User: The target is Stress-response A/B barrel domain-containing protein, from bacteria.
Target sequence: MLDHYVMFKLKAEYKKDLGEIVKQLKQLQKDVPAIKYSEVLVDQLHGPNSFDVMFHIRVANKETFKKDYMLHPKHIPVQKYIEARVCGIADIDVES
Starting nanobody, numbered sequentially along the chain: EVQLVESGGGLVQAGGFLRLSCELRGSIISSYIMAWFRQAPGKEREFVAGMLPDGDAAEFVKGRFTISRDNAKSTVYLQMSSLKPEDTAIYFCARLSYVISGGISKLDIYWGRGTQVTVSS

Here is the predicted structure of the unmutated complex.
Amino acid sequence: MLDHYVMFKLKAEYKKDLGEIVKQLKQLQKDVPAIKYSEVLVDQLHGPNSFDVMFHIRVANKETFKKDYMLHPKHIPVQKYIEARVCGIADIDVES
Amino acid sequence: EVQLVESGGGLVQAGGFLRLSCELRGSIISSYIMAWFRQAPGKEREFVAGMLPDGDAAEFVKGRFTISRDNAKSTVYLQMSSLKPEDTAIYFCARLSYVISGGISKLDIYWGRGTQVTVSS
């Protein structure tokens, strides 16, 4: 199994779009069959080191992540929407 | 200068076959994700098939569309079979890569001009 964890920090002018981002990330579970499990977490403390949202997905392996998730027709527009609105991204990928 | 030159579109009958070609100029084709998208009238542009640099393919029109690549000709192909009227669209070749811009990982997309495919009954 591969666990992908990604955190997003929104640009100040796009913080109002957090709700829509959360909606689109949650919709990916329904739209992308390769996702075995997903979770969307929203930051509650808003400290100087805080990101705004974390997305966790679990897929079968690294190949599935690249082919069936990152290139999925439903993921591509979500990627474009989010990448236009963020000033920071951090991720970690763990295979078990 | 990066250029994507599509060809092979046209009018074809339902149940028919068509092969689209896209020549990549100004880049090494095996260094990028090469992809086909399509856009039907009034619809958003959607991903159809892609080929990773290592030669692995992702194909989302089950059993009917196959992507392939010829590195010597710097060309990617979309083999379309069992065509249906719902496949009618402008088909775009694209070069994709994940790049860092402003400290952010972004999906960089270089678009071709597109080639029309029309499937008639």

Advisor: All structures and binding outcomes here are computed predictions, not measurements.

User: The first round is L52Y+A58E. What happens?

Advisor: It ranks lower than the start, which stays the baseline. The binder's Leu52 and Ala58, in CDR2, both rest against target Lys67. Glutamate could in principle pair with that lysine, but the variant has no reliable pose, and neither edit can be blamed alone.

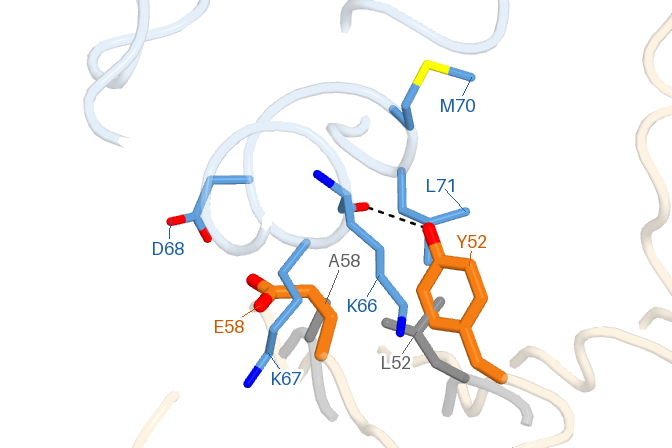
L52Y+A58E near target Lys66, Lys67 and Leu71, with old side chains gray, new ones orange and target residues blue. Dashes in these pictures mark polar contacts in a single prediction; the text goes by what most predictions agree on, which may be fewer bonds.

User: What about L52F+D56N?

Advisor: This is predicted to bind far more tightly and becomes the baseline. Both CDR2 positions leave target Lys67: Phe52 lies against Lys66 and Leu71, while Asn56 only grazes Lys66. Binder Asp54 also gains a salt bridge to Lys66, and framework Phe60 meets target Asp68. The aromatic ring may cover Leu71 well, though this round doesn't separate the edits.

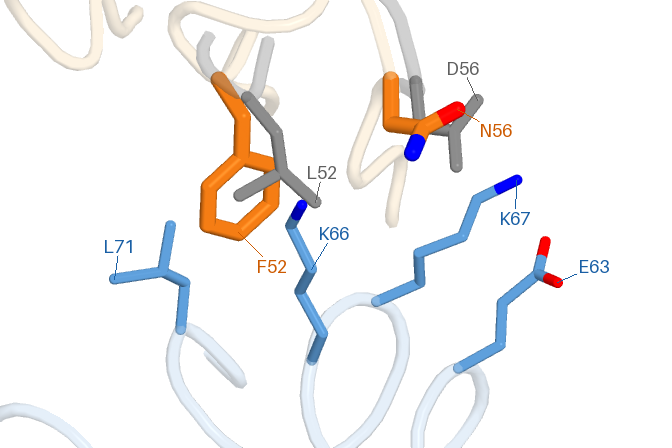
L52F+D56N beside target Glu63, Lys66, Lys67 and Leu71.

User: And A58F+L107F?

Advisor: Computed binding drops sharply, so the baseline stays. Binder Ala58 touches target Lys67, and the backbone of CDR3 Leu107 hydrogen-bonds to target Lys80 and Glu83. With phenylalanine at both positions, no dependable pose emerges. Either ring might be too bulky for such a close approach.

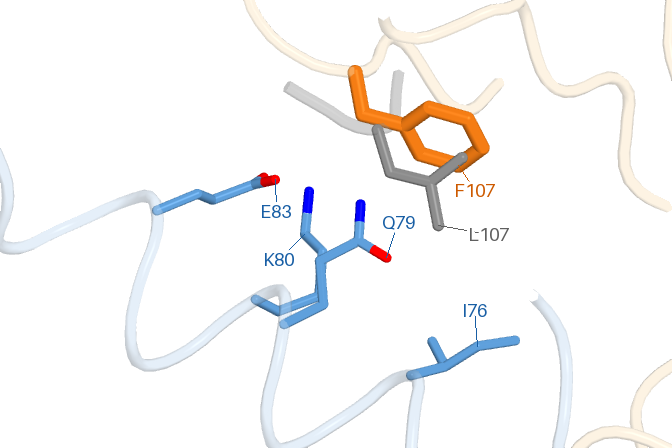
L107F overlaid on the baseline pose, near target Ile76, Lys80 and Glu83.

User: What does I33L do?

Advisor: It ranks far lower and is dropped. This CDR1 residue contacts target Leu71 before and after, but other contacts shift. Binder Phe52, Tyr98 and Leu107 pick up target Lys67, Gln79 and Ile76, respectively. Meanwhile binder Phe47 loses Ile76, Phe60 loses Asp68, and Asp54 loses its salt bridge to Lys66. Moving a side-chain branch seems enough to change how the nanobody sits.

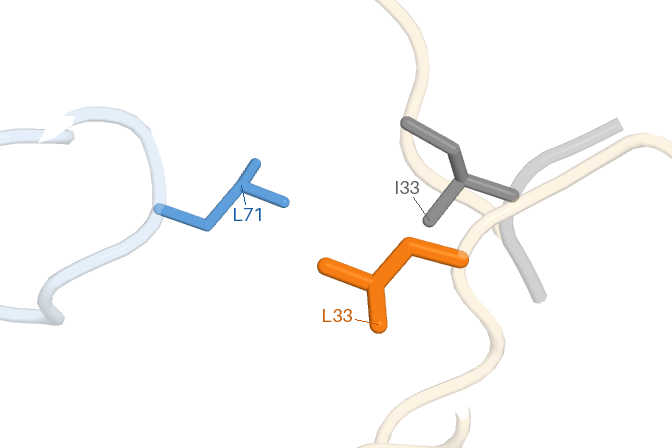
I33L next to target Leu71.

User: How does Y98T fare?

Advisor: It is predicted to bind far more weakly, and Tyr98 stays. This CDR3 tyrosine lies against target Met70, whereas the threonine variant cannot be placed with confidence. Aromatic rings pair well with methionine, and threonine is probably too short to fill the same space.

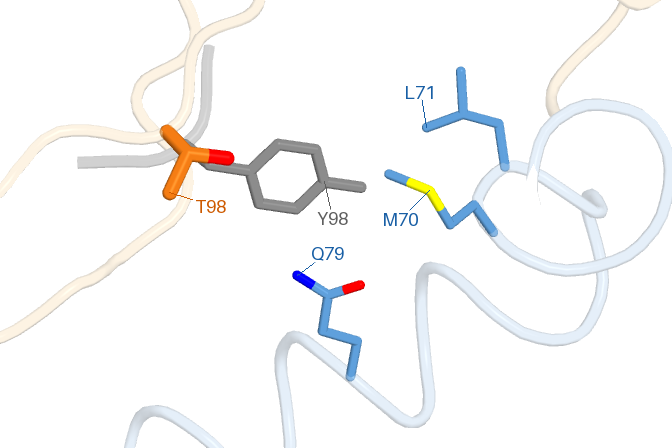
Y98T overlaid on the baseline pose, with target Met70, Leu71 and Gln79.

User: What comes of K106Y+L107V?

Advisor: The pair ranks far below the baseline and is discarded. In CDR3, Lys106 rests on target Glu83, beside Leu107's backbone hydrogen bonds to Lys80 and Glu83. The variant's pose is uncertain. Tyrosine removes a positive charge near the glutamate, and valine branches close to the bonded backbone, so either could be responsible.

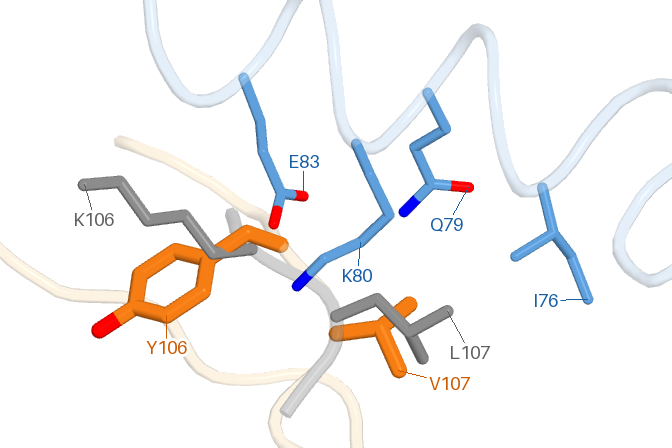
K106Y+L107V overlaid on the baseline pose, near target Ile76, Lys80 and Glu83.

User: And I33M+A57T?

Advisor: Computed binding goes down steeply, and neither edit is kept. In the baseline, binder Ile33 contacts target Leu71, while Ala57 in CDR2 just brushes target Lys67. The variant gives no trustworthy pose. Given I33L, losing isoleucine's shape is a plausible cause, though it isn't isolated here.

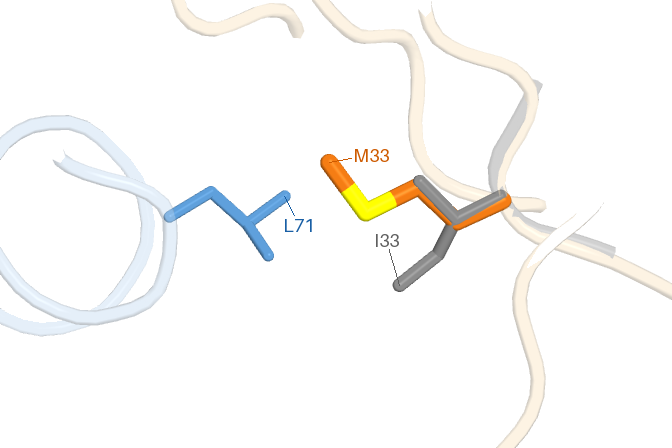
I33M overlaid on the baseline pose, beside target Leu71.

User: What about A57T+G102D?

Advisor: It ranks higher, and both edits join the baseline. Binder Thr57 brushes target Lys67 as alanine does, and position 102 in CDR3 has no lasting target contact with either side chain. The contacts don't explain the gain. Threonine is tolerated here, which further points to Met33 as the previous round's problem.

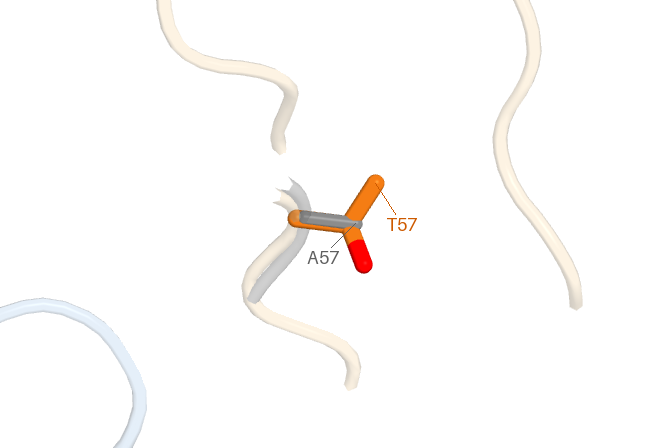
A57T, with no target residue close enough to draw.

User: What happens with N56D?

Advisor: The design is predicted to bind more tightly and becomes the baseline. Where binder Asn56 only grazes target Lys66, Asp56 settles against it and forms a salt bridge, joining binder Asp54. The two side chains are nearly the same size, so charge is the likely reason. Since this restores the starting residue, it also suggests that Phe52 drives the gain from L52F+D56N.

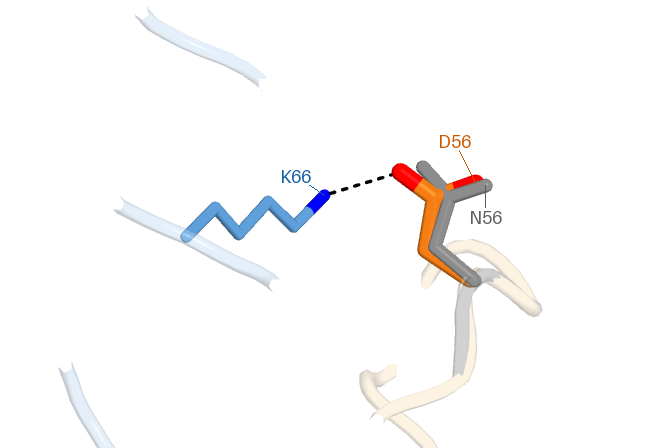
N56D beside target Lys66.

User: How about I28T+S101I?

Advisor: Computed binding is about unchanged, so the baseline stands. Neither position 28 in CDR1 nor 101 in CDR3 holds a steady target contact, before or after. Binder Ile104 gains a contact with target Val86, without evident benefit.

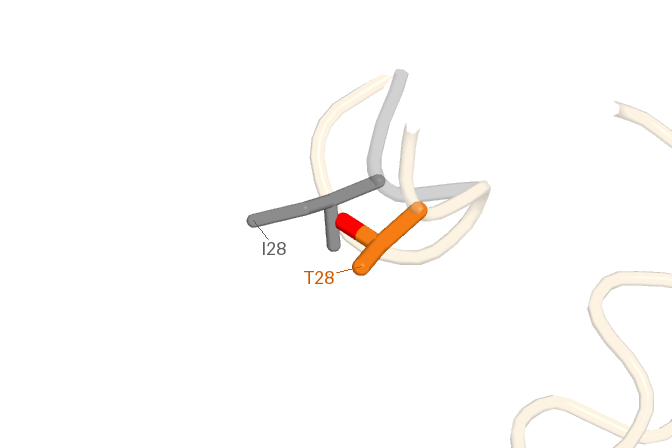
I28T, with no target residue near enough to show.

User: What does Y98L+L107F do?

Advisor: It ranks far lower and is set aside. In the baseline, binder Tyr98 meets target Met70, while Leu107 rests on target Ile76 and keeps its backbone hydrogen bonds. No reliable pose remains after the edits. Both replacements are hydrophobic, so greasiness alone seems insufficient, though their effects can't be separated.

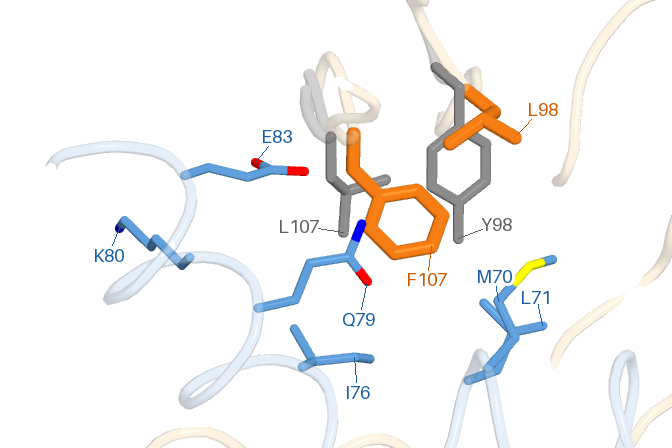
Y98L+L107F among target Met70, Ile76, Lys80 and Glu83.

User: And D56W?

Advisor: This is predicted to bind much more weakly, so Asp56 stays. Tryptophan cannot make the aspartate's salt bridge to target Lys66, and the variant has no convincing placement. Neutral asparagine is a milder handicap at this position, so the large ring probably adds a cost beyond the lost charge.

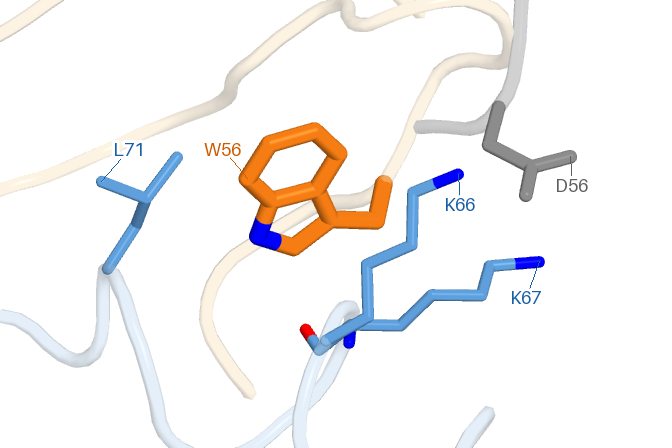
D56W overlaid on the baseline pose, near target Lys66, Lys67 and Leu71.

User: How does I33R fare?

Advisor: Computed binding falls a long way, and the edit is dropped. Binder Ile33 offers target Leu71 a compact, nonpolar surface, whereas arginine is long and charged and yields no dependable pose. Together with the leucine and methionine variants, this suggests that the site depends on isoleucine's particular shape.

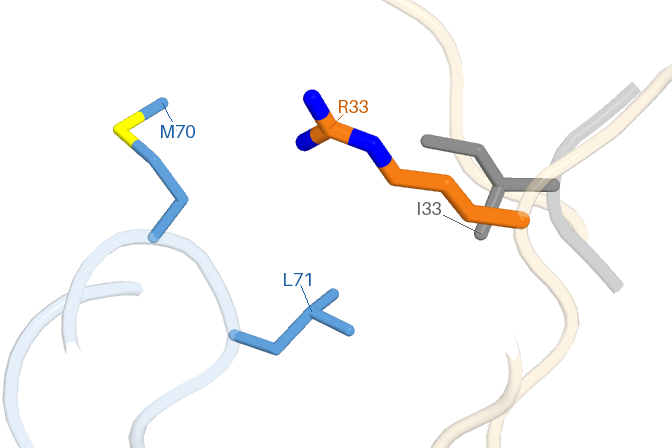
I33R near target Met70 and Leu71.

User: What comes of D56K+I104V?

Advisor: The variant ranks far lower, leaving the baseline in place. Binder Asp56 pairs with target Lys66, and CDR3 Ile104 lies along the target strand at Cys87, Gly88 and Ile89. The new contacts can't be reliably modelled. Lysine may repel Lys66 and the smaller valine may cover less of the strand, but neither is tested alone.

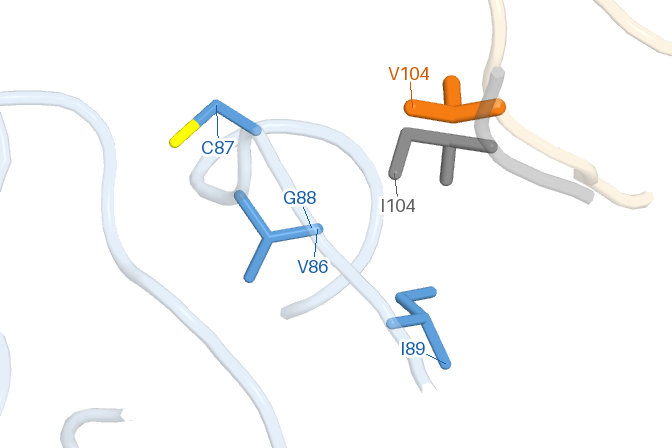
I104V overlaid on the baseline pose, beside target Val86, Cys87, Gly88 and Ile89.

User: What about I28T+I100P?

Advisor: It ranks about level with the baseline and isn't adopted. Neither binder position, 28 in CDR1 or 100 in CDR3, steadily touches the target in either design. Elsewhere, binder Ile33 loses target Leu71, Leu107 loses target Ile76, and Lys106 comes near the like-charged target Lys11. These shifts look unfavorable, so they don't account for the even result.

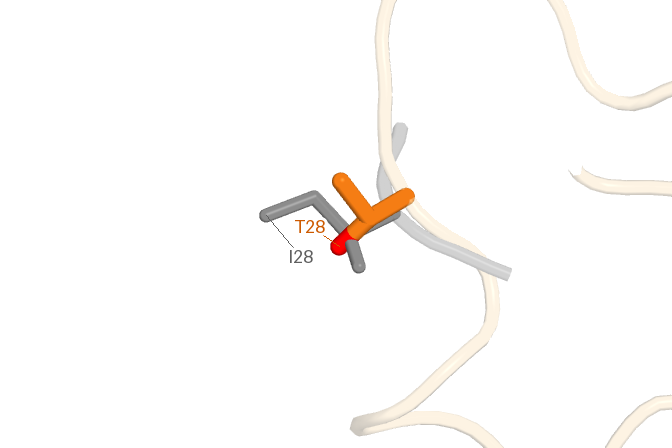
I28T, with no target residue within drawing distance.

User: And T57S+S101V?

Advisor: It is predicted to bind about as tightly, and the baseline is retained. Binder Ser57 skims target Lys67 just as threonine does, and position 101 still has no steady partner. Threonine's extra methyl group appears to matter little.

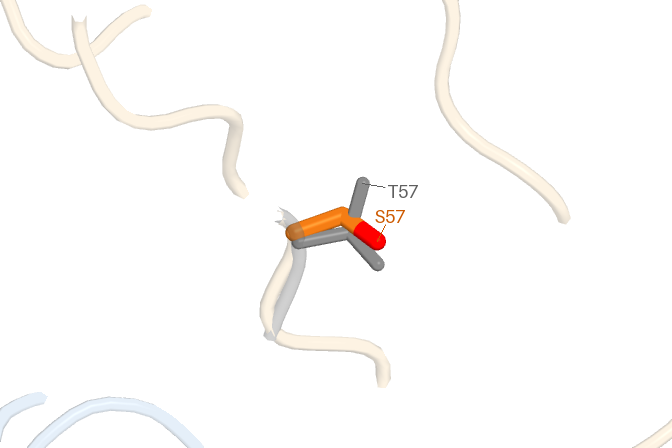
T57S, with no target residue close enough to appear.

User: Which design is best overall?

Advisor: The one carrying L52F+A57T+G102D, with position 56 back to aspartate. It ranks far higher than the start, and its interface is predicted with confidence.
Its sequence: EVQLVESGGGLVQAGGFLRLSCELRGSIISSYIMAWFRQAPGKEREFVAGMFPDGDTAEFVKGRFTISRDNAKSTVYLQMSSLKPEDTAIYFCARLSYVISDGISKLDIYWGRGTQVTVSS

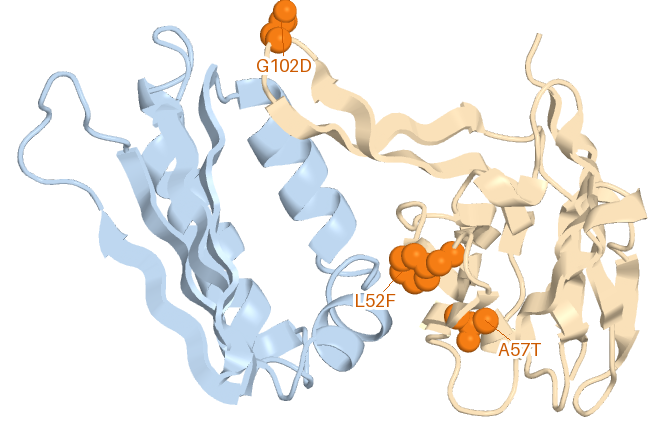
The whole final complex, with the target pale blue, the binder pale orange and side chains that differ from the start as orange spheres.

User: What does this target want from a binder?

Advisor: The predictions favor hydrophobic cover over target Leu71, Pro73 and Ile76, supplied by binder Ile33 and Phe52 and by framework Phe37, Phe47 and Phe60. Beside that patch they favor negative charge, with binder Asp54 and Asp56 both pairing with target Lys66.

In CDR3, they favor aromatic Tyr98 against target Met70, aliphatic Ile104 along the target strand, Lys106 beside target Glu83, and Leu107 on target Ile76 with its backbone bonded to Lys80 and Glu83. Support for keeping Ile104, Lys106 and Leu107, as well as the small Ala58 in CDR2, comes only from paired edits.

They disfavor reshaping binder Ile33, even to leucine, shrinking Tyr98, and putting bulk or probably positive charge at position 56. Binder positions 28, 100 and 101 lack steady target contacts and accept the replacements tried with little change in computed binding.